Client: The target is the gliding motility-associated lipoprotein GldH from Kordia.

Target sequence: MLSFFVLSCASDDELVSITEENSISFHLNGVAYFITEYDVGIDPTDSNMRMIEAVFDNDTKKISFFVIVEETNEIERFVLEEHGVSWISEFGLGYRDTSITTHTDSKMEGTFNIIMEDRNGQPLHIFINGVINIGF

Starting minibinder: QLRDAEIIVRAGEDPLVISARLLRFEEYLDDDGTYWVLVEFEDSRGRTNRLMFEADNENVEIRFQ

Co-folded model of the target and the binder:
Amino acid sequence: MLSFFVLSCASDDELVSITEENSISFHLNGVAYFITEYDVGIDPTDSNMRMIEAVFDNDTKKISFFVIVEETNEIERFVLEEHGVSWISEFGLGYRDTSITTHTDSKMEGTFNIIMEDRNGQPLHIFINGVINIGF
Amino acid sequence: QLRDAEIIVRAGEDPLVISARLLRFEEYLDDDGTYWVLVEFEDSRGRTNRLMFEADNENVEIRFQ
Repeated sequence: MLSFFVLSCASDDELVSITEENSISFHLNGVAYFITEYDVGIDPTDSNMRMIEAVFDNDTKKISFFVIVEETNEIERFVLEEHGVSWISEFGLGYRDTSITTHTDSKMEGTFNIIMEDRNGQPLHIFINGVINIGF
Repeated sequence: QLRDAEIIVRAGEDPLVISARLLRFEEYLDDDGTYWVLVEFEDSRGRTNRLMFEADNENVEIRFQ
């Protein structure tokens, strides 16, 4: 009898993981990343855009993404930088399924799955299981 | 015309499954001997997408319906 209830609790634990605060997590090309250090600010060239930046993987990679201030919709632009090369998921190239579900002056929550077409025939960059839960 | 497909992306523990109405599907061999796939497709939200990848990419599978 008690064993059956324990299995139900395990399922609930899986749902709680989506609420991990002050982090950005994702798989990039099959490698899991969990980021707890990020910078958030208003884009100095466009006050309508909030920019989030995070350096990861031993400072070899950086993501930057842009969301219209206080809007709960899609990520407007997502950038990966590695070794001086940038991949951009903005429109018409690659695949993008993003959702911002909370966006206030101090908090952002959302999800993303992004496949970036490489520039000049280089391999794809695949972000899946992207979760945004950040305070700022 | 072109078929419906699922694009299966395995780059983590849970695969990403994209429902795709194919608009363009091409395979070609480049001068270096690399075999490429180019796919343009409409996703379930009606958006047009484009992917180009090596045919032997282990992370991407196209399953025709």

Consultant: Every structure and effect described here is predicted, and none is measured.

Client: The first candidate gives the binder phenylalanine in place of Ala11, valine in place of Leu16 and tyrosine in place of Trp36. What happens?

Consultant: The modelled interface deteriorates. Position 11 loses its backbone hydrogen bond with target Gly30, perhaps because a bulky side chain displaces the strand. Val16 trades target Tyr95 and Asn113 for Ile115, and Tyr36 only grazes target Gly121. The starting design remains the current lead.

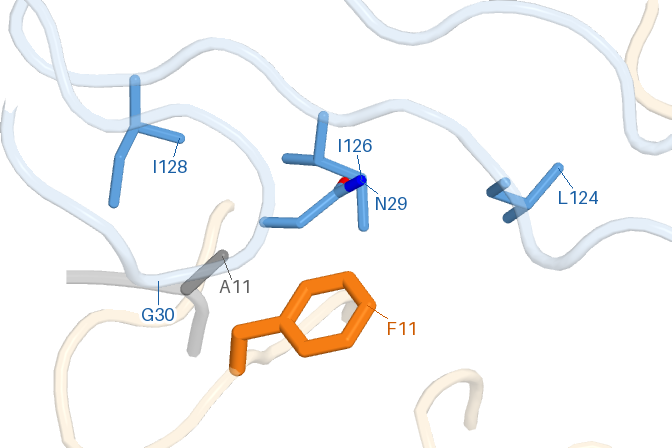
Phenylalanine (orange) in place of Ala11 (gray), with target residues including Asn29, Gly30 and Ile126 in blue. These views use one predicted model apiece and draw its polar contacts as dashes; only those that persist from model to model count as bonds in the text.

Client: What about leucine in place of Ile18, tyrosine in place of Phe41 and phenylalanine in place of Val60?

Consultant: That is a predicted loss. Phe60 settles against target Ile115, Leu124 and Ile126, but Tyr41 largely leaves target Tyr95, and binder Val9, Ala11 and Trp36 each lose some packing. The new hydrophobic contacts seem not to compensate.

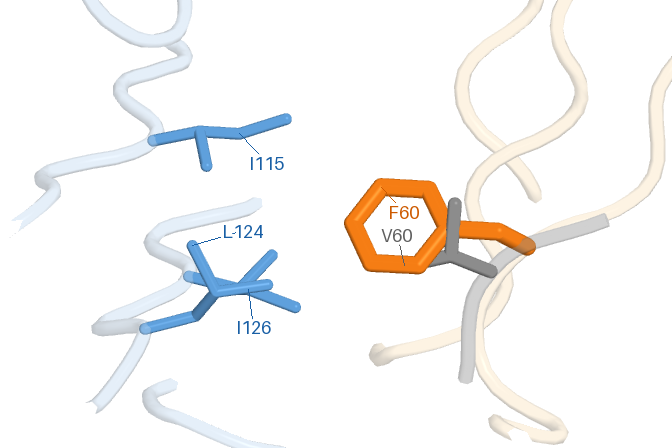
Phenylalanine in place of Val60, with target Ile115, Leu124 and Ile126.

Client: And histidine in place of both Arg47 and Arg50?

Consultant: The modelled interface improves, making this the current lead. His50 keeps the packing against target Leu93 and the backbone bond with Gly94, while a hydrogen bond replaces the salt bridge to Glu117. His47 gives up the salt bridge to target Glu74, and binder Glu13 now meets target His27. Both salt bridges appear dispensable, though neither histidine can be credited alone.

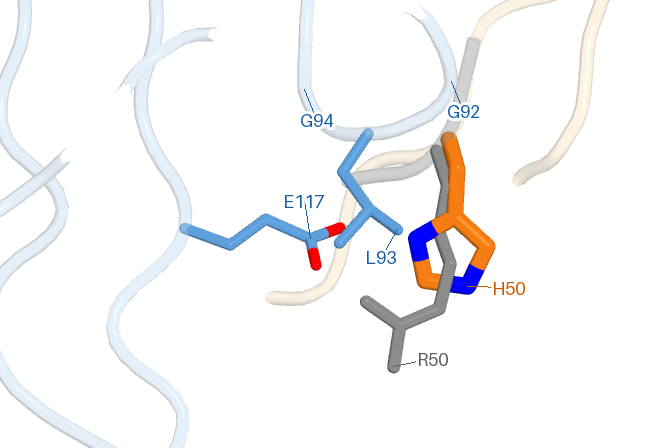
Histidine in place of Arg50, with target Leu93, Gly94 and Glu117.

Client: Keeping those histidines, how do glutamine in place of Asp14 and phenylalanine in place of Asn49 fare?

Consultant: They bring a large predicted loss. Phe49 lies against target Gly94 as well as Tyr95, but Gln14 has no lasting contact. Binder His50 comes away from target Leu93, and binder Leu51 from target Gly94. These modest changes hardly explain the size of the loss.

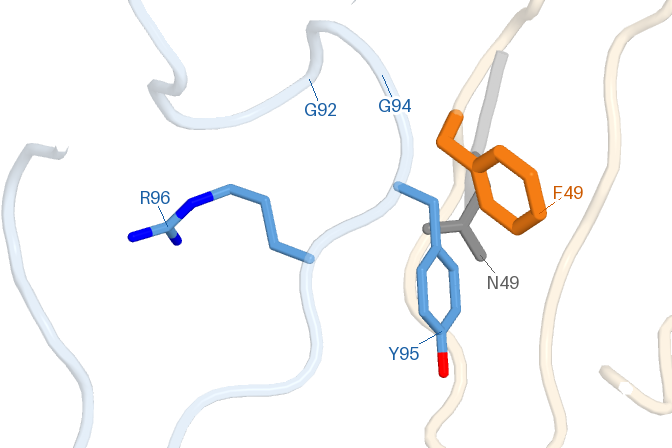
Phenylalanine in place of Asn49, with target Gly94, Tyr95 and Arg96.

Client: What follows from tyrosine in place of Leu51 and arginine in place of Met52?

Consultant: The modelled interface deteriorates sharply. Tyr51 exchanges target Gly94 for Tyr95 and Glu117, while Arg52 bonds to the target backbone from Asn120 to Gln122, abandoning Glu117. The binder shifts, and its Ala11 loses the backbone bond with target Gly30. The new bonds may come at the expense of overall fit.

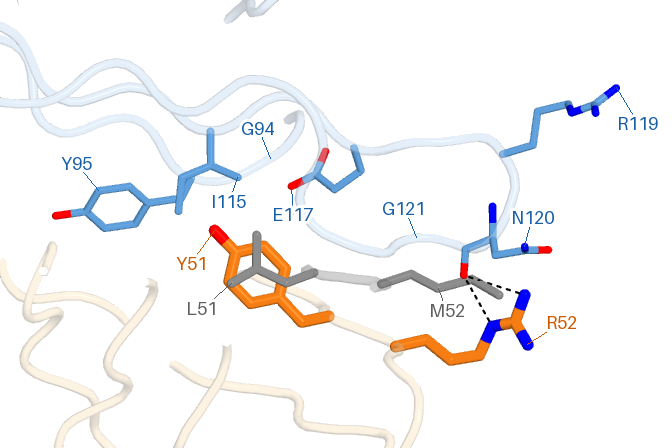
Tyrosine in place of Leu51 and arginine in place of Met52, with target Tyr95, Glu117 and Asn120.

Client: Suppose we combine phenylalanine in place of Asn49, arginine in place of Met52 and proline in place of Glu54?

Consultant: Predicted binding is essentially unchanged, so the current lead stays. Phe49 keeps target Tyr95 and adds Arg96, while Arg52 loses the backbone bond to target Glu117 and Pro54 holds no contact. Phe49 and Arg52 each appeared in a large loss, so their effects seem to depend on the accompanying mutations.

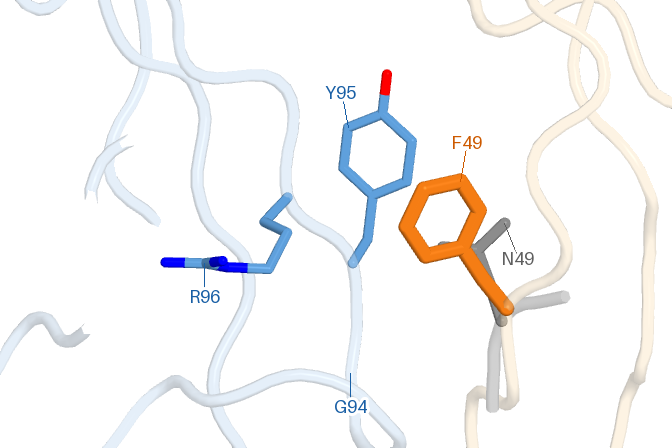
Phenylalanine in place of Asn49, with target Gly94, Tyr95 and Arg96.

Client: How about histidine in place of Val9, threonine in place of Glu13 and leucine in place of Arg45?

Consultant: This is predicted to impair binding severely. The binder docks differently, with His9 against target Glu82 and Val85, whereas valine rested on Ile115 and Ile126. Thr13 loses target His27 and Asn129, and uncharged Leu45 cannot retain the salt bridge to target Asp97. Removing several anchors together may explain the move.

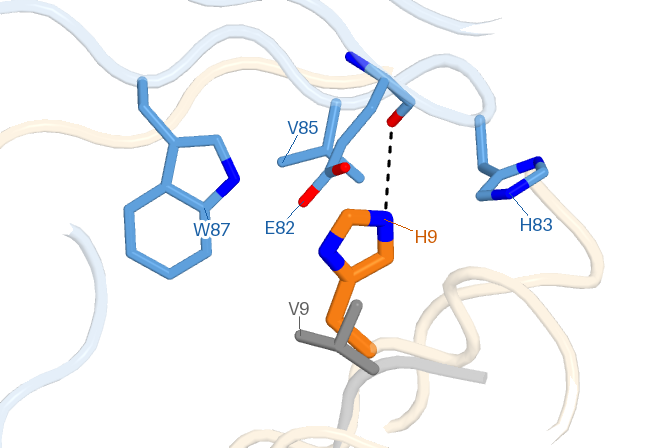
Histidine in place of Val9, with the old binder overlaid on the new pose and target Glu82 and Val85 shown.

Client: And leucine in place of Glu13 with tyrosine in place of Leu16?

Consultant: The prediction is about level, and neither mutation is kept. Tyr16 retains target Asn113 and Ile128 and adds hydrogen bonds to Tyr95 and Asp97. Leu13 only brushes target His27 and loses the backbone bond to Asn129, possibly cancelling any benefit.

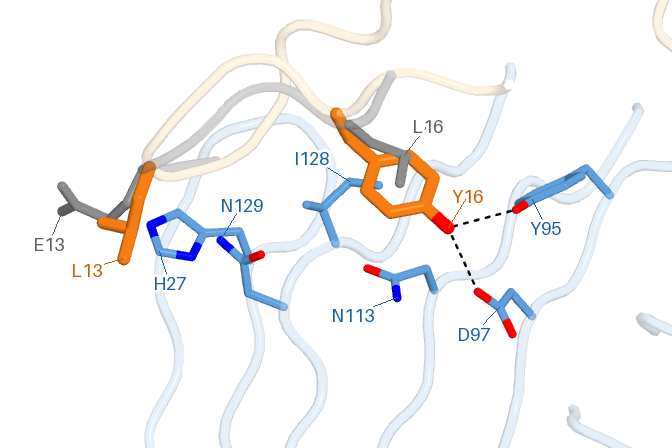
Tyrosine in place of Leu16 and leucine in place of Glu13, with target His27, Tyr95 and Asp97.

Client: What do glycine in place of Ile18 and glutamine in place of Glu54 do?

Consultant: A large predicted loss follows. Gly18 has no side chain to lay against target Tyr95, and Gln54 loses a faint contact with target Gln122. The binder shifts, breaking the backbone bond between its His50 and target Gly94. Glycine's flexibility may also weaken the strand it occupies.

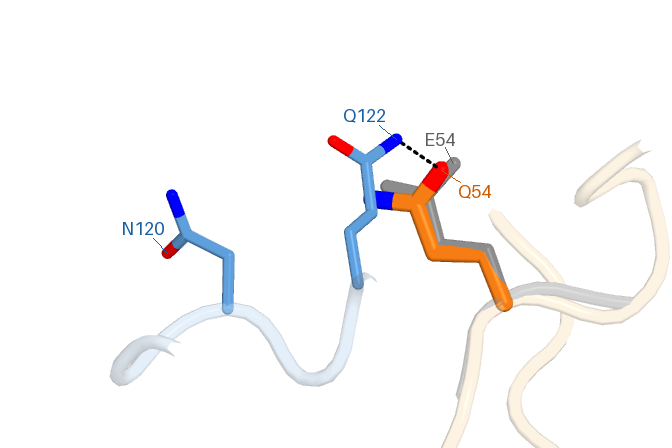
Glutamine in place of Glu54, with the old binder overlaid on the new pose and target Asn120 and Gln122 shown.

Client: What about methionine in place of both Gly12 and Asp43, plus proline in place of Arg45?

Consultant: The predicted loss is severe. No reliable docking arrangement emerges, so contacts cannot explain it. Proline cannot form arginine's salt bridge with target Asp97, and both it and the replacement of Gly12 could distort binder loops.

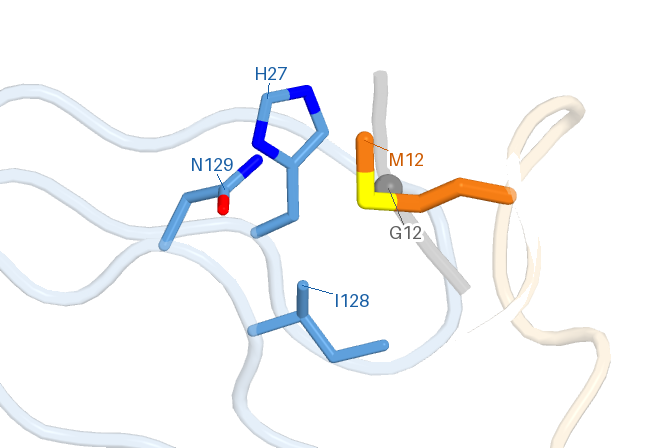
Methionine in place of Gly12, with target His27, Ile128 and Asn129.

Client: Consider glutamate in place of Trp36, glycine in place of Phe41 and asparagine in place of His47.

Consultant: The modelled interface deteriorates greatly. Trp36 rested on target Gly121, Phe41 on target Tyr95, and His47 lightly on target Glu74, yet no replacement maintains contact. Stripping two aromatic side chains from one strand is a plausible cause.

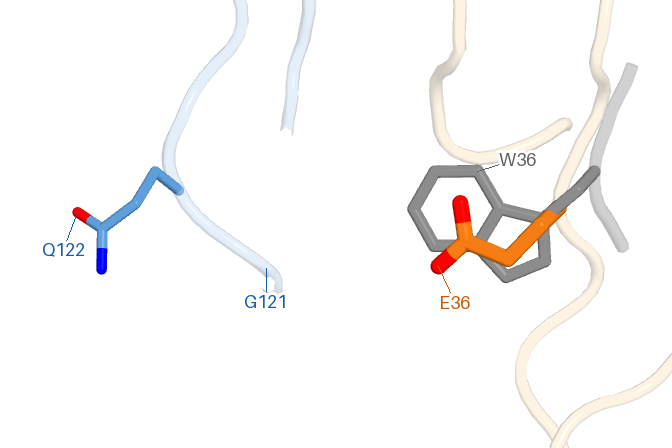
Glutamate in place of Trp36, with target Gly121 and Gln122.

Client: How does a candidate with phenylalanine in place of Leu16 and arginine in place of Asn49 compare?

Consultant: It is predicted to impair binding greatly. Phe16 gains target Tyr95 but loses Ile128. Arg49 bonds to the backbone of target Arg96, but also brings two positive charges close together, which may be costly.

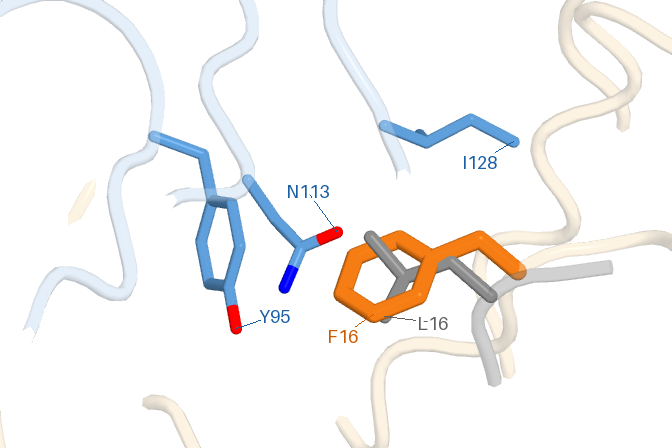
Phenylalanine in place of Leu16, with target Tyr95, Asn113 and Ile128.

Client: And tyrosine in place of Glu13, leucine in place of Asn49 and tryptophan in place of Leu51?

Consultant: Predicted binding holds roughly steady, and the current lead stands. Tyr13 and Leu49 preserve their predecessors' contacts, while Trp51 keeps target Ile115 and reaches Glu117 and Pro123. Binder His50, however, loses its hold on target Leu93, Gly94 and Glu117, suggesting an even trade.

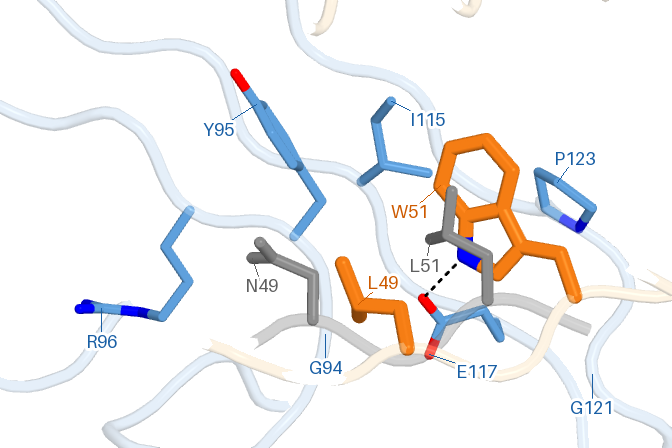
Tryptophan in place of Leu51 and leucine in place of Asn49, with target Tyr95, Ile115, Glu117 and Pro123.

Client: What of methionine in place of His47 and isoleucine in place of Phe53?

Consultant: The pair gives a predicted loss. Met47 drops a marginal contact with target Glu74, and the smaller Ile53 scarcely reaches target Leu124, where the ring used to sit. Binder Asn59 also leaves target Ile126, so thinner coverage of this hydrophobic patch may be responsible.

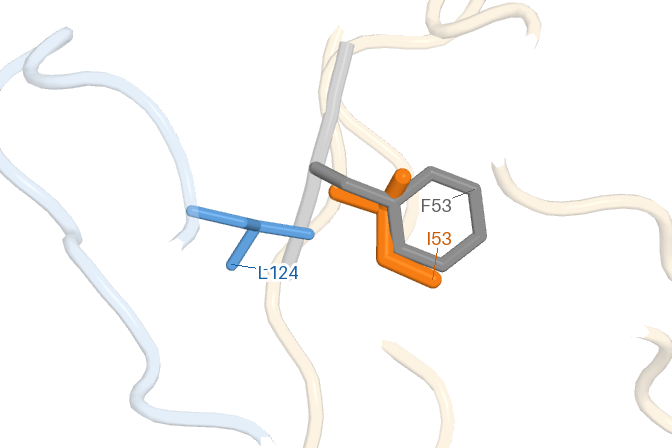
Isoleucine in place of Phe53, with target Leu124.

Client: How about methionine in place of Leu16 and histidine in place of Arg45?

Consultant: The modelled interface deteriorates. Met16 keeps leucine's partners and adds target Tyr95. The shorter, mostly neutral His45 loses the salt bridge to target Asp97 and the bond to the Arg96 backbone, which looks the likelier cost.

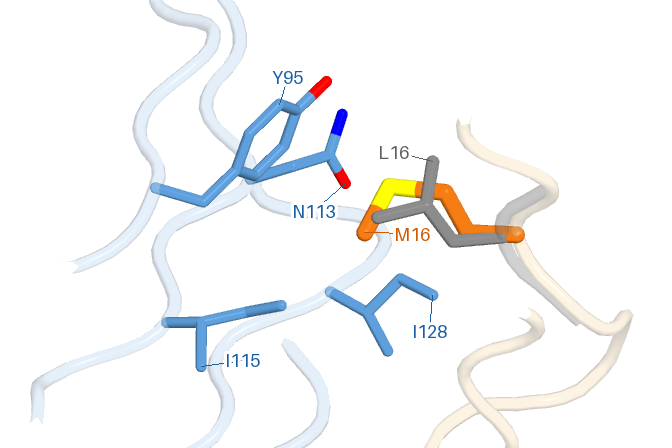
Methionine in place of Leu16, with target Tyr95, Asn113 and Ile128.

Client: And lysine in place of Ala11 with isoleucine in place of Phe53?

Consultant: Here the predicted loss is large. Ile53 loses target Leu124, and binder Val9 leaves target Ile115. Lys11, like the earlier phenylalanine, forfeits the backbone bond with target Gly30, suggesting that a small residue fits better there.

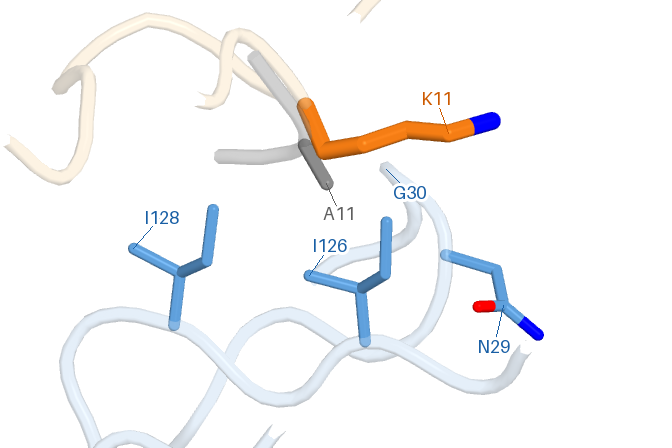
Lysine in place of Ala11, with target Asn29, Gly30 and Ile126.

Client: What happens with glutamine in place of Asp14, glutamate in place of Pro15 and arginine in place of Met52?

Consultant: That is a predicted gain, and the candidate becomes the current lead. Where aspartate made only glancing contact, Gln14 nestles against target His27 and Ile128 and hydrogen-bonds to Asn129. Arg52 keeps the backbone bond to target Glu117 and adds bonds to the Asp118 backbone, although binder Ala11 loses its bond with target Gly30. Glu15 hardly meets the target, but removing proline may let its strand settle differently. Gln14 and Arg52 brought no gain in earlier combinations, so the credit goes to the set.

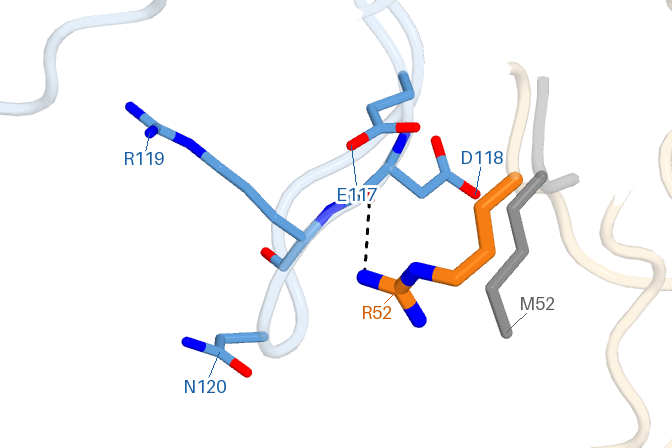
Arginine in place of Met52, with target Glu117, Asp118, Arg119 and Asn120.

Client: From there, what about glutamine in place of Val9 and leucine in place of Arg45?

Consultant: They are predicted to impair binding. Gln9 keeps target Ile115 and Ile126 and adds Pro123, but its polar amide may suit that hydrophobic surface poorly. Leu45 loses the salt bridges that arginine now makes to both target Glu74 and Asp97.

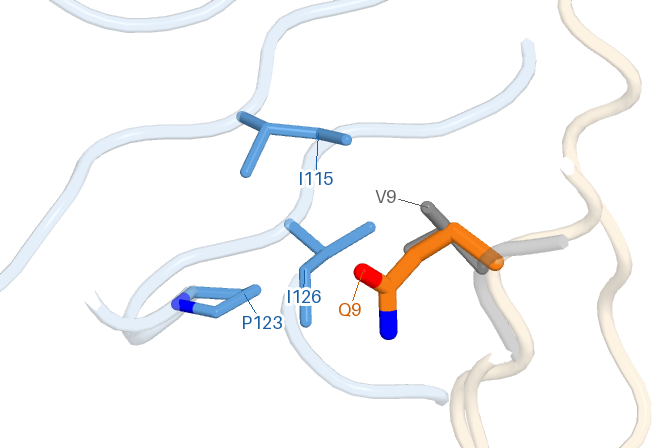
Glutamine in place of Val9, with target Ile115, Pro123 and Ile126.

Client: And methionine in place of Trp36 with lysine in place of Arg45?

Consultant: There is little predicted change, so neither is adopted. Met36 loses the packing against target Asp118, while binder Arg52 gains a salt bridge to target Glu117. Lys45 preserves the salt bridges to target Glu74 and Asp97, suggesting that positive charge is what this loop position needs.

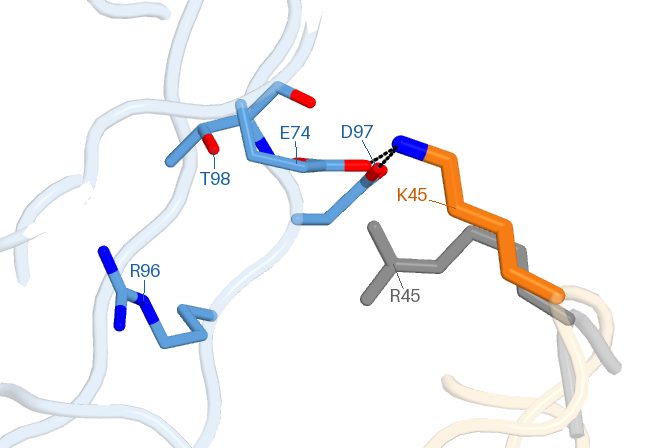
Lysine in place of Arg45, with target Glu74, Arg96, Asp97 and Thr98.

Client: Which design is best overall?

Consultant: The one carrying Gln14, Glu15, His47, His50 and Arg52, a large predicted gain over the start with a confidently modelled interface.

Final sequence: QLRDAEIIVRAGEQELVISARLLRFEEYLDDDGTYWVLVEFEDSRGHTNHLRFEADNENVEIRFQ

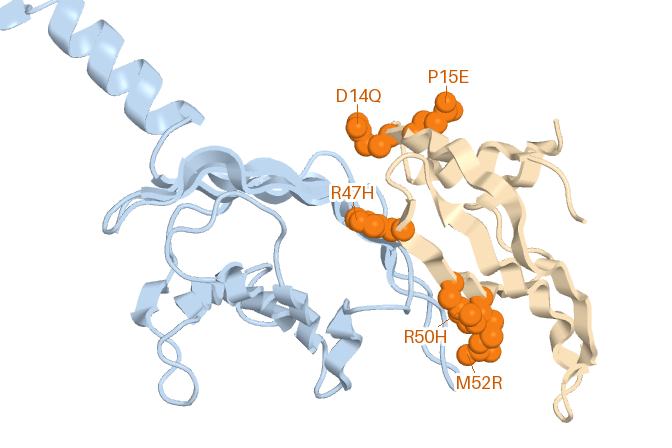
The final complex, with the target pale blue, the binder pale orange and side chains that differ from the start as orange spheres.

Client: So what does this target want from a binder?

Consultant: The predictions favor hydrophobic coverage of two areas: binder Leu16, Ile18 and Phe41 around target Tyr95, and binder Val9, Leu51 and a small Ala11 across target Ile115 and Ile126. They also favor arginine or lysine at binder position 45, facing target Glu74 and Asp97.

Hydrogen bonds complete the modelled fit. Binder His50 and Arg52 pair their backbones with target Gly94 and Asp118 respectively, and both bond to target Glu117. Binder Gln14, accompanied by Glu15, reaches target Asn129.

The predictions argue against glycine at binder positions 18 and 41, bulk at 11, polar residues at 9, isoleucine at 53, losing the charge at 45, and arginine at 49 beside target Arg96. These are inferences, since every mutation came with others. Throughout, extra contacts alone are no assurance of a predicted gain, because they often displace existing ones.